# Nanobody edits against a Bacillaceae UPF0738 protein

A lone arginine near the N terminus marks this site on the target, UPF0738 protein GFC30_1164 from Bacillaceae. The site spans largely hydrophobic strands, loops, and helices bearing tyrosines and asparagines.

Target: MRKTIRITRTEKRGNELWLVSDIPSFSTEGAVPKCYMLVNSDEQAFVYIIEKGDEFVYVSIPQPCWKEIKEVLTEPLTVWLRAGTNELELIGFSEELAYLIDNIAGNANYGEEMEKAVKETFLT

Starting nanobody: QLQLVESGGGLVQAGGSMRLSCAASRNLSLDEMGWHRQAPGKQRELVAKIDLEGIEYADSVKGRFTISRDNTKNTVYLQMNSLKVEDTAVYYCAAGFDLDSFGYWGQGTQVTVSS

Here is the predicted structure of the unmutated complex.
């Protein structure tokens, strides 16, 4: 079973975009960012990978948050995770997000709903 | 966009070995990569995959096939030993940026195992 931190809201603080999980099911203390993103097309979420100990933790960013994260593509924002009381910069977030959007748009292998959602949110 | 280039297929006698290669246009050290195959008249099936959580093999190839990757060459390999006639299929390299599916596929390489 994948260890998942689900983002429920975002907060913008000056030049910082914060992805927030108020009550995570486990601690992220000591985790490091992996500078790597992927998707969960079945749940229509972007996923940023962090590592704690020998395990990967999947920071899930579901579709309701996408309009707010879109700003990282056009503004010089740093992206941060707040999971309970722990805070972590998600290094490389904007570059990875841009790459995923470029690879998903026009690619039916991700499923019609995922492709459509990405196009409507990020490319219009 | 990601590009995948397969090589290594061909004709081999039953009991023989063959190594397939799949070169990627981007570093995939943390990405999900895999091999699928499709025999005539059959559905495409997973053969082997490697991802963040480890390696998975289809039951029909366990102990005979080995997936590996060389991150310095952005290449994933499928070593196929003790080949059987039922291993005859088109083998596809796949990669995805998706937890549950693959977004990119190679063009396929034919592997034919003769008795």
């Amino acid at each position: 079973m994948r260890k998942t931190i689900r983002i429920t809201r975002t907060e913008k603080r000056g030049n910082e975009l914060w992805l927030v999980s108020d009550i995570p099911s486990f601690s992220t203390e000591g985790a490091v960012p992996k500078c790597y993103m992927l998707v969960n097309s079945d749940e229509q979420a972007f996923v940023y990978i962090i590592e704690k100990g020998d395990e990967f933790v999947y920071v899930s960013i579901p579709q309701p948050c996408w309009k707010e994260i879109k700003e990282v593509l056009t503004e010089p924002l740093t992206v941060w995770l707040r999971a309970g009381t722990n805070e972590l910069e998600l290094i490389g977030f904007s570059e990875e997000l841009a790459y995923l959007i470029d690879n998903i748009a026009g690619n039916a292998n991700y499923g019609e709903e995922m492709e459509k959602a990405v196009k409507e949110t990020f490319l219009t | 966009q990601l590009q995948l280039v397969e090589s290594g297929g061909g004709l081999v006698q039953a009991g023989g070995s063959m190594r397939l290669s799949c070169a990627a246009s981007r570093n995939l050290s943390l990405d999900e990569m895999g091999w699928h195959r499709q025999a005539p008249g059959k559905q495409r099936e997973l053969v082997a995959k490697i991802d963040l959580e480890g390696i998975e093999y289809a039951d029909s190839v366990k102990g005979r096939f080995t997936i590996s990757r060389d991150n310095t060459k952005n290449t994933v390999y499928l070593q196929m030993n003790s080949l059987k006639v039922e291993d005859t299929a088109v083998y596809y390299c796949a990669a995805g940026f998706d937890l549950d599916s693959f977004g990119y596929w190679g063009q396929g390489t034919q592997v034919t195992v003769s008795s």

All structures here are computed, so every effect on binding is a prediction rather than a measurement. Numbering runs sequentially along each chain, without an antibody scheme. Edits are always to the binder, and each design is made from and compared with the baseline, the best design so far.

## Tyrosine in place of Leu52

Q: What does tyrosine in place of Leu52 do in CDR2?

A: It is expected to hurt. Leucine rests against the target's Ile49, Phe56 and Tyr58, while the tyrosine design cannot be placed reliably. The larger ring may not fit this hydrophobic patch.

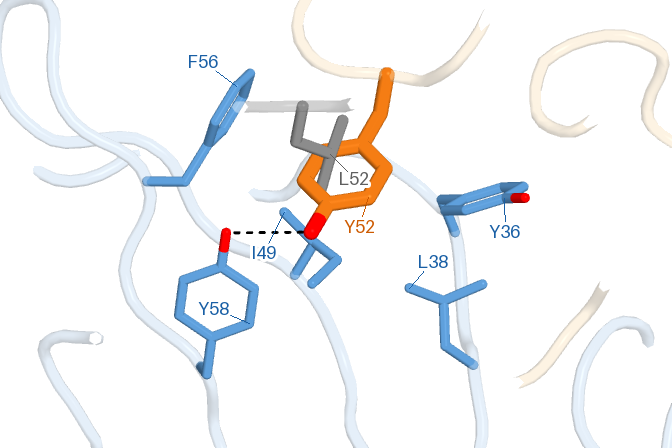
Tyrosine in place of Leu52 near target Ile49, Phe56 and Tyr58, with the old side chain gray, the new orange and the target's residues blue. The close-ups each come from a single predicted structure, whose polar contacts are dashed; some don't hold up in repeat predictions, and the text doesn't count them.

## Glutamate in place of Leu99

Q: How does CDR3 fare with glutamate in place of Leu99?

A: The predicted loss is large. Leucine lies against the target's Arg2, Leu38, Asn40 and Tyr58, and its backbone hydrogen-bonds to Arg2 and Val39. Glutamate yields no dependable pose; burying a charge here is probably costly, even beside an arginine.

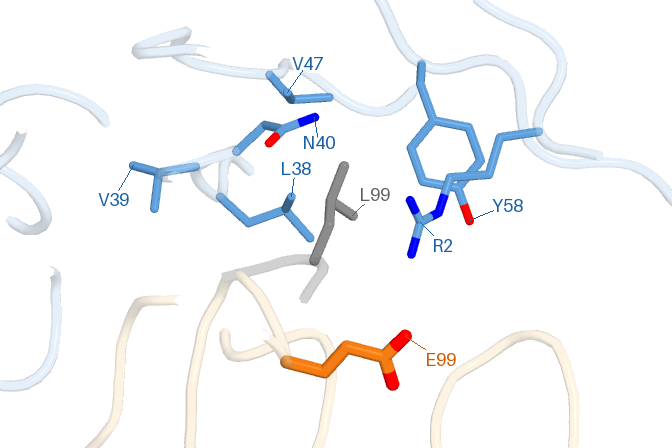
Glutamate in place of Leu99, overlaid on the baseline pose near target Arg2, Leu38 and Tyr58.

## Threonine in place of Leu30, arginine in place of Phe102

Q: What about threonine in place of Leu30 in CDR1, with arginine in place of Phe102 in CDR3?

A: This design is predicted to bind far more weakly. Leu30 contacts the target's Tyr36, whereas Phe102 only grazes its Asn109. The new pose is uncertain, and neither edit can be blamed alone.

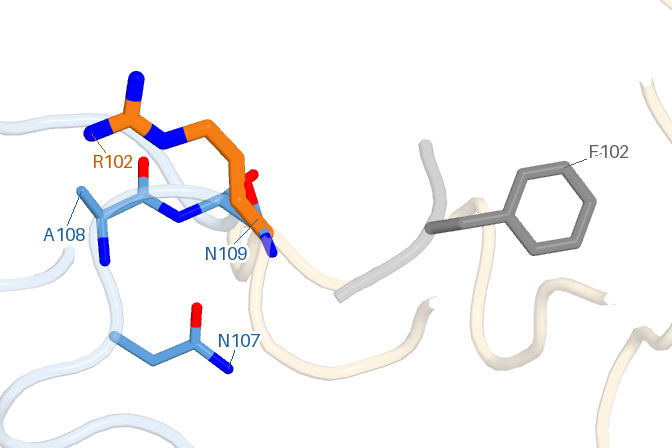
Arginine in place of Phe102, overlaid on the baseline pose near target Asn107 and Asn109.

## Leucine in place of Tyr104

Q: Does leucine in place of Tyr104, a framework residue, matter?

A: Yes, it brings a predicted loss. Tyrosine hydrogen-bonds to the target's Asn103 and leans on that residue and Tyr110. Leucine gives no trustworthy pose, plausibly because it lacks the ring and hydroxyl that suit this partly polar surface.

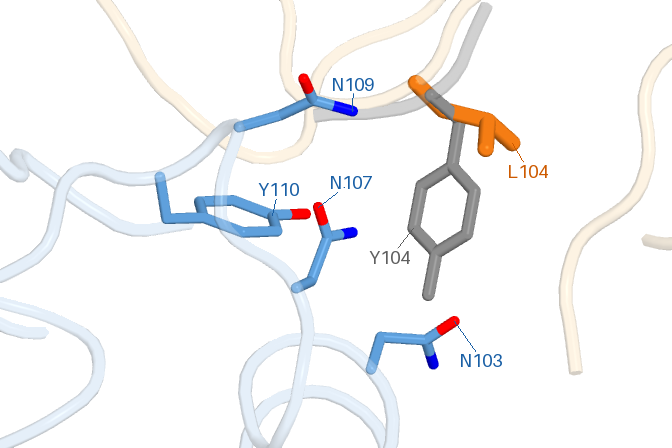
Leucine in place of Tyr104 near target Asn103 and Tyr110.

## Tryptophan in place of Leu30

Q: What comes of tryptophan in place of Leu30?

A: Predicted binding is about the same, so leucine stays. Tryptophan reaches beyond the target's Tyr36 to Lys34 and Phe56, and its backbone bonds to Tyr36. Binder Tyr104 also gains a hydrogen bond to target Asn107, yet the added contacts bring no clear benefit.

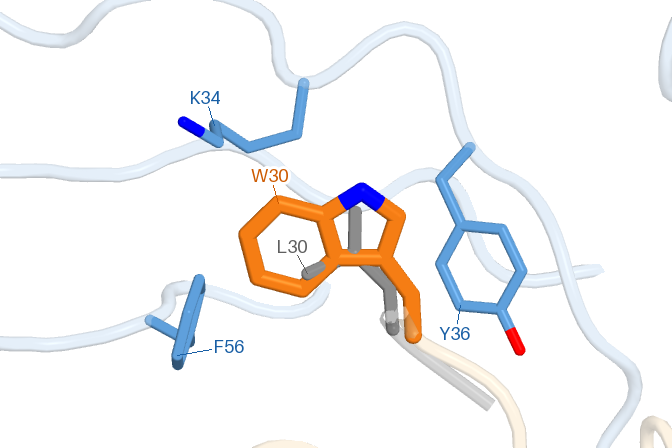
Tryptophan in place of Leu30 near target Lys34, Tyr36 and Phe56.

## Tryptophan in place of Phe102

Q: And tryptophan in place of Phe102?

A: It is expected to make little difference. Either ring merely brushes the target's Asn109, so extra bulk seems to have little to engage.

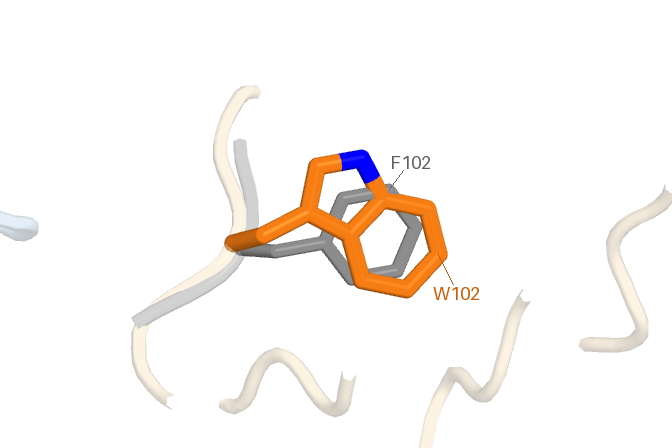
Tryptophan in place of Phe102, with no target residue close enough to draw.

## Aspartate in place of Leu99

Q: How does aspartate in place of Leu99 compare with the baseline?

A: It is predicted to bind more weakly. No reliable pose emerges, but a short, charged side chain presumably cannot reproduce leucine's fit against the target's Leu38 and Tyr58.

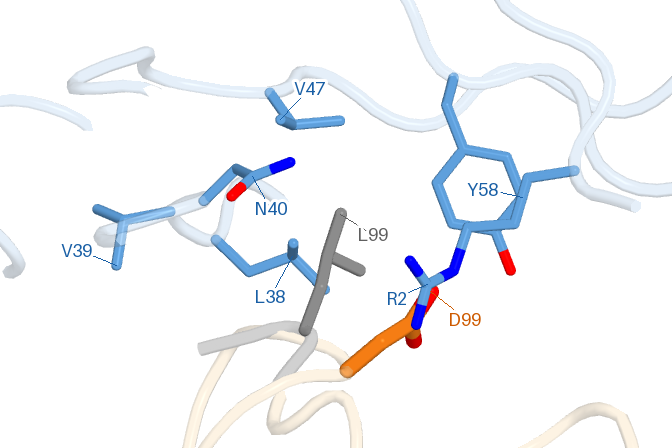
Aspartate in place of Leu99, overlaid on the baseline pose near target Leu38 and Tyr58.

## Leucine in place of Phe102

Q: What happens with leucine in place of Phe102?

A: Predicted binding holds level. Leucine skims the target's Asn109 as phenylalanine does. The salt bridge from binder Asp100 to target Arg2 disappears without evident cost.

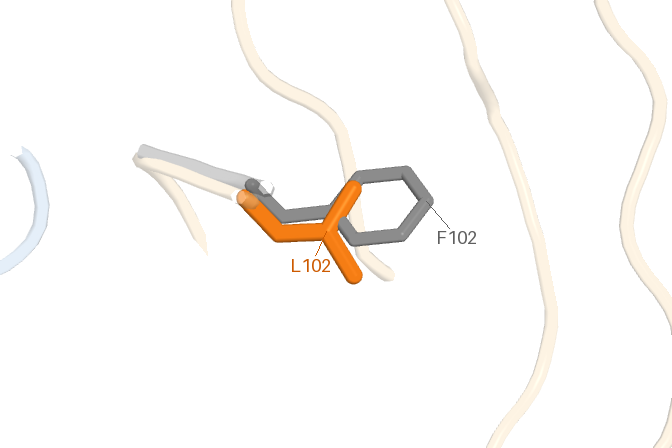
Leucine in place of Phe102, with no target residue within drawing range.

## Proline in place of Leu99

Q: What is the effect of proline in place of Leu99?

A: It is expected to hurt. Leucine pairs backbone to backbone with the target's Val39. Proline leaves the pose unresolved, but its constrained ring and missing amide hydrogen could disturb both that pairing and the nearby packing.

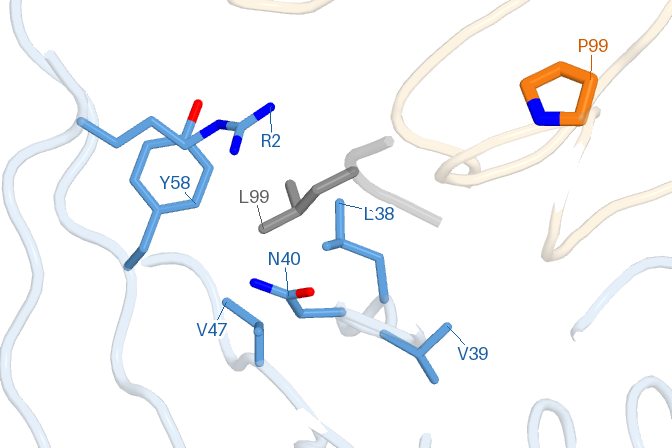
Proline in place of Leu99, overlaid on the baseline pose near target Leu38 and Val39.

## Glycine in place of Ser101

Q: Does glycine in place of Ser101 in CDR3 change anything?

A: Hardly any change is predicted, and the starting design remains the baseline. Serine only just reaches the target's Ser41 and glycine makes no lasting contact, so little seems to be at stake.

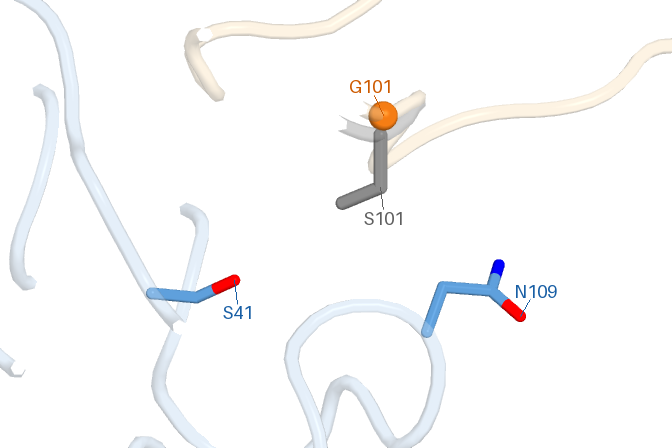
Glycine in place of Ser101 near target Ser41 and Asn109.

## Glutamine in place of Gly103

Q: What does glutamine in place of Gly103 do in CDR3?

A: The design is predicted to bind far more tightly and becomes the baseline. Glycine offers only backbone hydrogen bonds, to the target's Asn107 and Asn109. Glutamine keeps the latter and lays its side chain against target Asn109 and Tyr110, probably covering surface that glycine leaves bare.

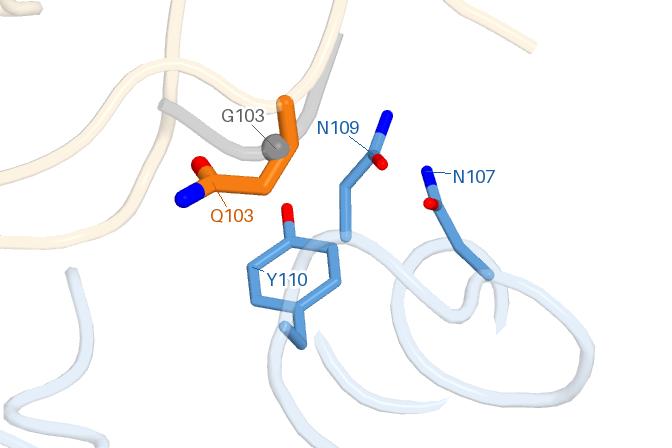
Glutamine in place of Gly103 near target Asn107, Asn109 and Tyr110.

## Proline in place of Glu32, glycine in place of Asp51

Q: What about proline in place of Glu32 in CDR1, with glycine in place of Asp51 in CDR2?

A: Together they give a predicted gain, and both are carried forward. Neither acid has a steady target partner, whereas proline meets the target's Leu38. Binder Glu53 also trades a hydrogen bond to target Tyr58 for packing and a salt bridge with Arg2. The loops may settle differently, but the edits' contributions cannot be separated.

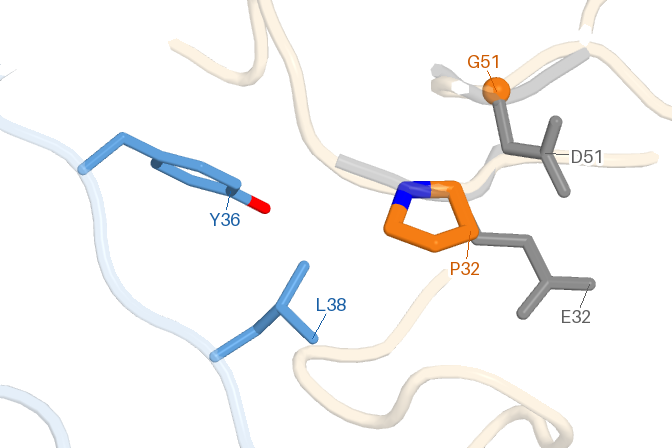
Proline in place of Glu32 and glycine in place of Asp51, with target Tyr36 and Leu38.

## Serine in place of Asp31

Q: How does CDR1 fare with serine in place of Asp31?

A: The edit is expected to help and joins the baseline. Serine keeps aspartate's backbone and side-chain hydrogen bonds to the target's Tyr36 without pressing against it. The smaller, neutral residue may let the loop seat better: binder Leu30 now reaches target Lys34 and Ile49, and binder Arg26 exchanges a hydrogen bond to target Tyr99 for a salt bridge with Glu96. Binder Phe97 loses contact with target Asn103.

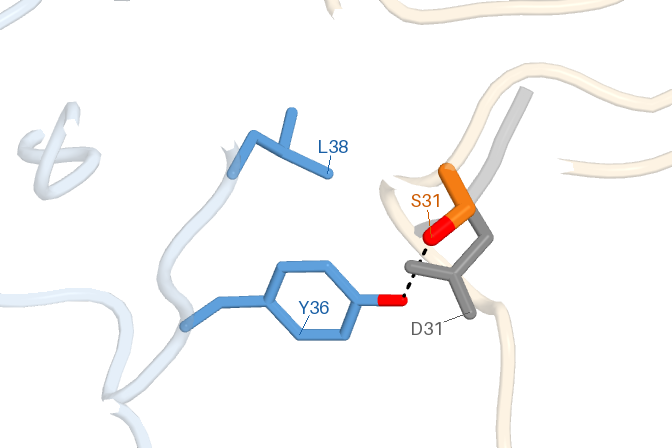
Serine in place of Asp31 near target Tyr36 and Leu38.

## Isoleucine in place of Leu28, proline in place of Gln103

Q: What follows from isoleucine in place of Leu28 in CDR1, with proline in place of Gln103?

A: Predicted binding is essentially unchanged, and neither is kept. Either residue at 28 only grazes the target's Tyr36. Proline preserves glutamine's packing against target Asn109 and Tyr110 and adds a backbone bond to Asn107, while other contacts come and go. Covering this patch may matter more than glutamine's amide.

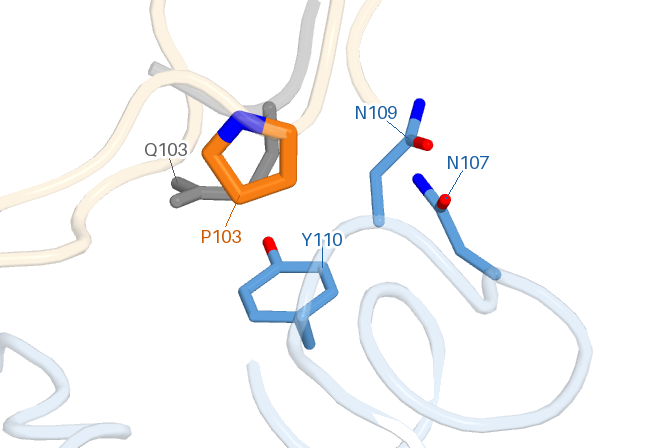
Proline in place of Gln103 near target Asn107, Asn109 and Tyr110.

## Tryptophan in place of Leu30, tyrosine in place of Leu99

Q: How does tryptophan in place of Leu30 combine with tyrosine in place of Leu99?

A: The pair gives a predicted loss. Tryptophan misses the target's Ile49. Tyrosine reaches target Val47 and hydrogen-bonds to Asn40, but forfeits the backbone bonds to Arg2 and Val39. Tyrosine is the likelier cause, though tryptophan's neutral result comes from a different baseline.

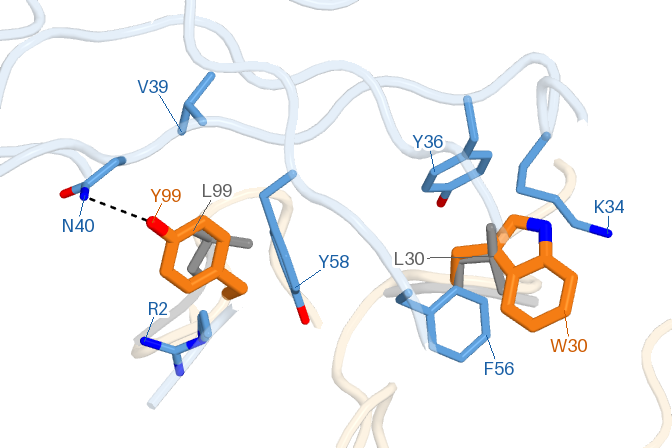
Tyrosine in place of Leu99 and tryptophan in place of Leu30, with target Tyr36, Val39 and Asn40.

## Glutamate in place of Phe97, phenylalanine in place of Gln103

Q: What do glutamate in place of Phe97 and phenylalanine in place of Gln103 do in CDR3?

A: They are expected to hurt. Glutamate keeps the backbone bond to the target's Val39 and hydrogen-bonds to Tyr99, but gives up Leu38 and Leu100. The new phenylalanine retains glutamine's contacts and adds target Ser41, while binder Ser31 and Tyr104 lose hydrogen bonds. Lost hydrophobic contact at 97 is a plausible cause, but neither edit is isolated.

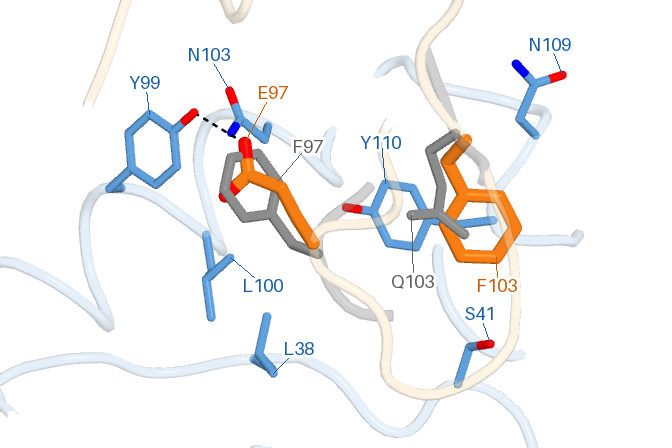
Glutamate in place of Phe97 and phenylalanine in place of Gln103, with target Leu38, Tyr99, Leu100 and Tyr110.

## Threonine in place of Ser29

Q: Does threonine in place of Ser29 matter in CDR1?

A: No real change is predicted, so serine stays. Both residues scarcely reach the target's Tyr36, against which binder Ser31 swaps its backbone bond for packing.

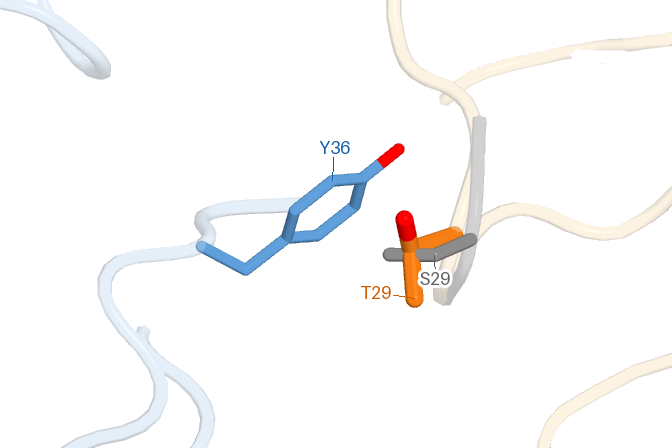
Threonine in place of Ser29 near target Tyr36.

## What this target wants

The best design carries serine in place of Asp31, proline in place of Glu32, glycine in place of Asp51 and glutamine in place of Gly103. Its interface is modelled with confidence, and it is predicted to bind far more tightly than the start.

Best design: QLQLVESGGGLVQAGGSMRLSCAASRNLSLSPMGWHRQAPGKQRELVAKIGLEGIEYADSVKGRFTISRDNTKNTVYLQMNSLKVEDTAVYYCAAGFDLDSFQYWGQGTQVTVSS

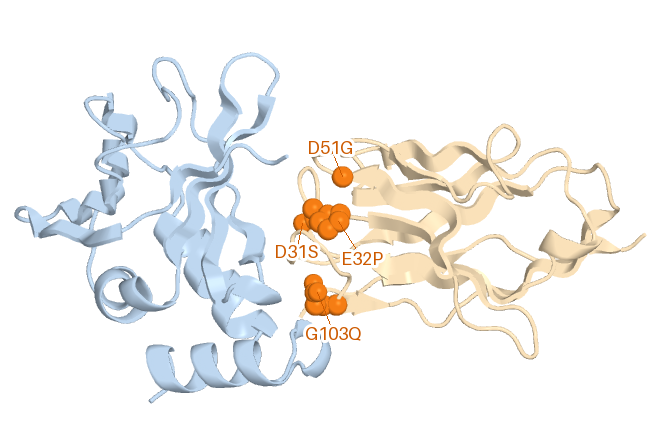
The final complex, with the target pale blue, the binder pale orange and side chains that differ from the start as orange spheres.

The predictions favor hydrophobic binder residues over the target's strands: leucines at 30, 52 and 99 and phenylalanine at 97, with the backbones of 97 and 99 bonded to target Val39. Beside the target's Tyr110, they favor tyrosine at 104 and a side chain that can pack, such as glutamine, at 103.

Around this core, they prefer a small, neutral hydrogen-bonding residue at binder position 31, and proline at 32 together with glycine at 51. Charges sit where they have partners: binder Arg26 with target Glu96, and binder Glu53 and Asp100 with target Arg2. Binder Asp98 hydrogen-bonds to target Ser41.

The predictions argue against acids or proline at binder position 99, tyrosine at 52 and leucine at 104. With less certainty, they disfavor tyrosine at 99, glutamate at 97, and either half of the pairing of threonine at 30 with arginine at 102. Conservative edits at the fringe positions 28, 29, 101 and 102 are expected to change little.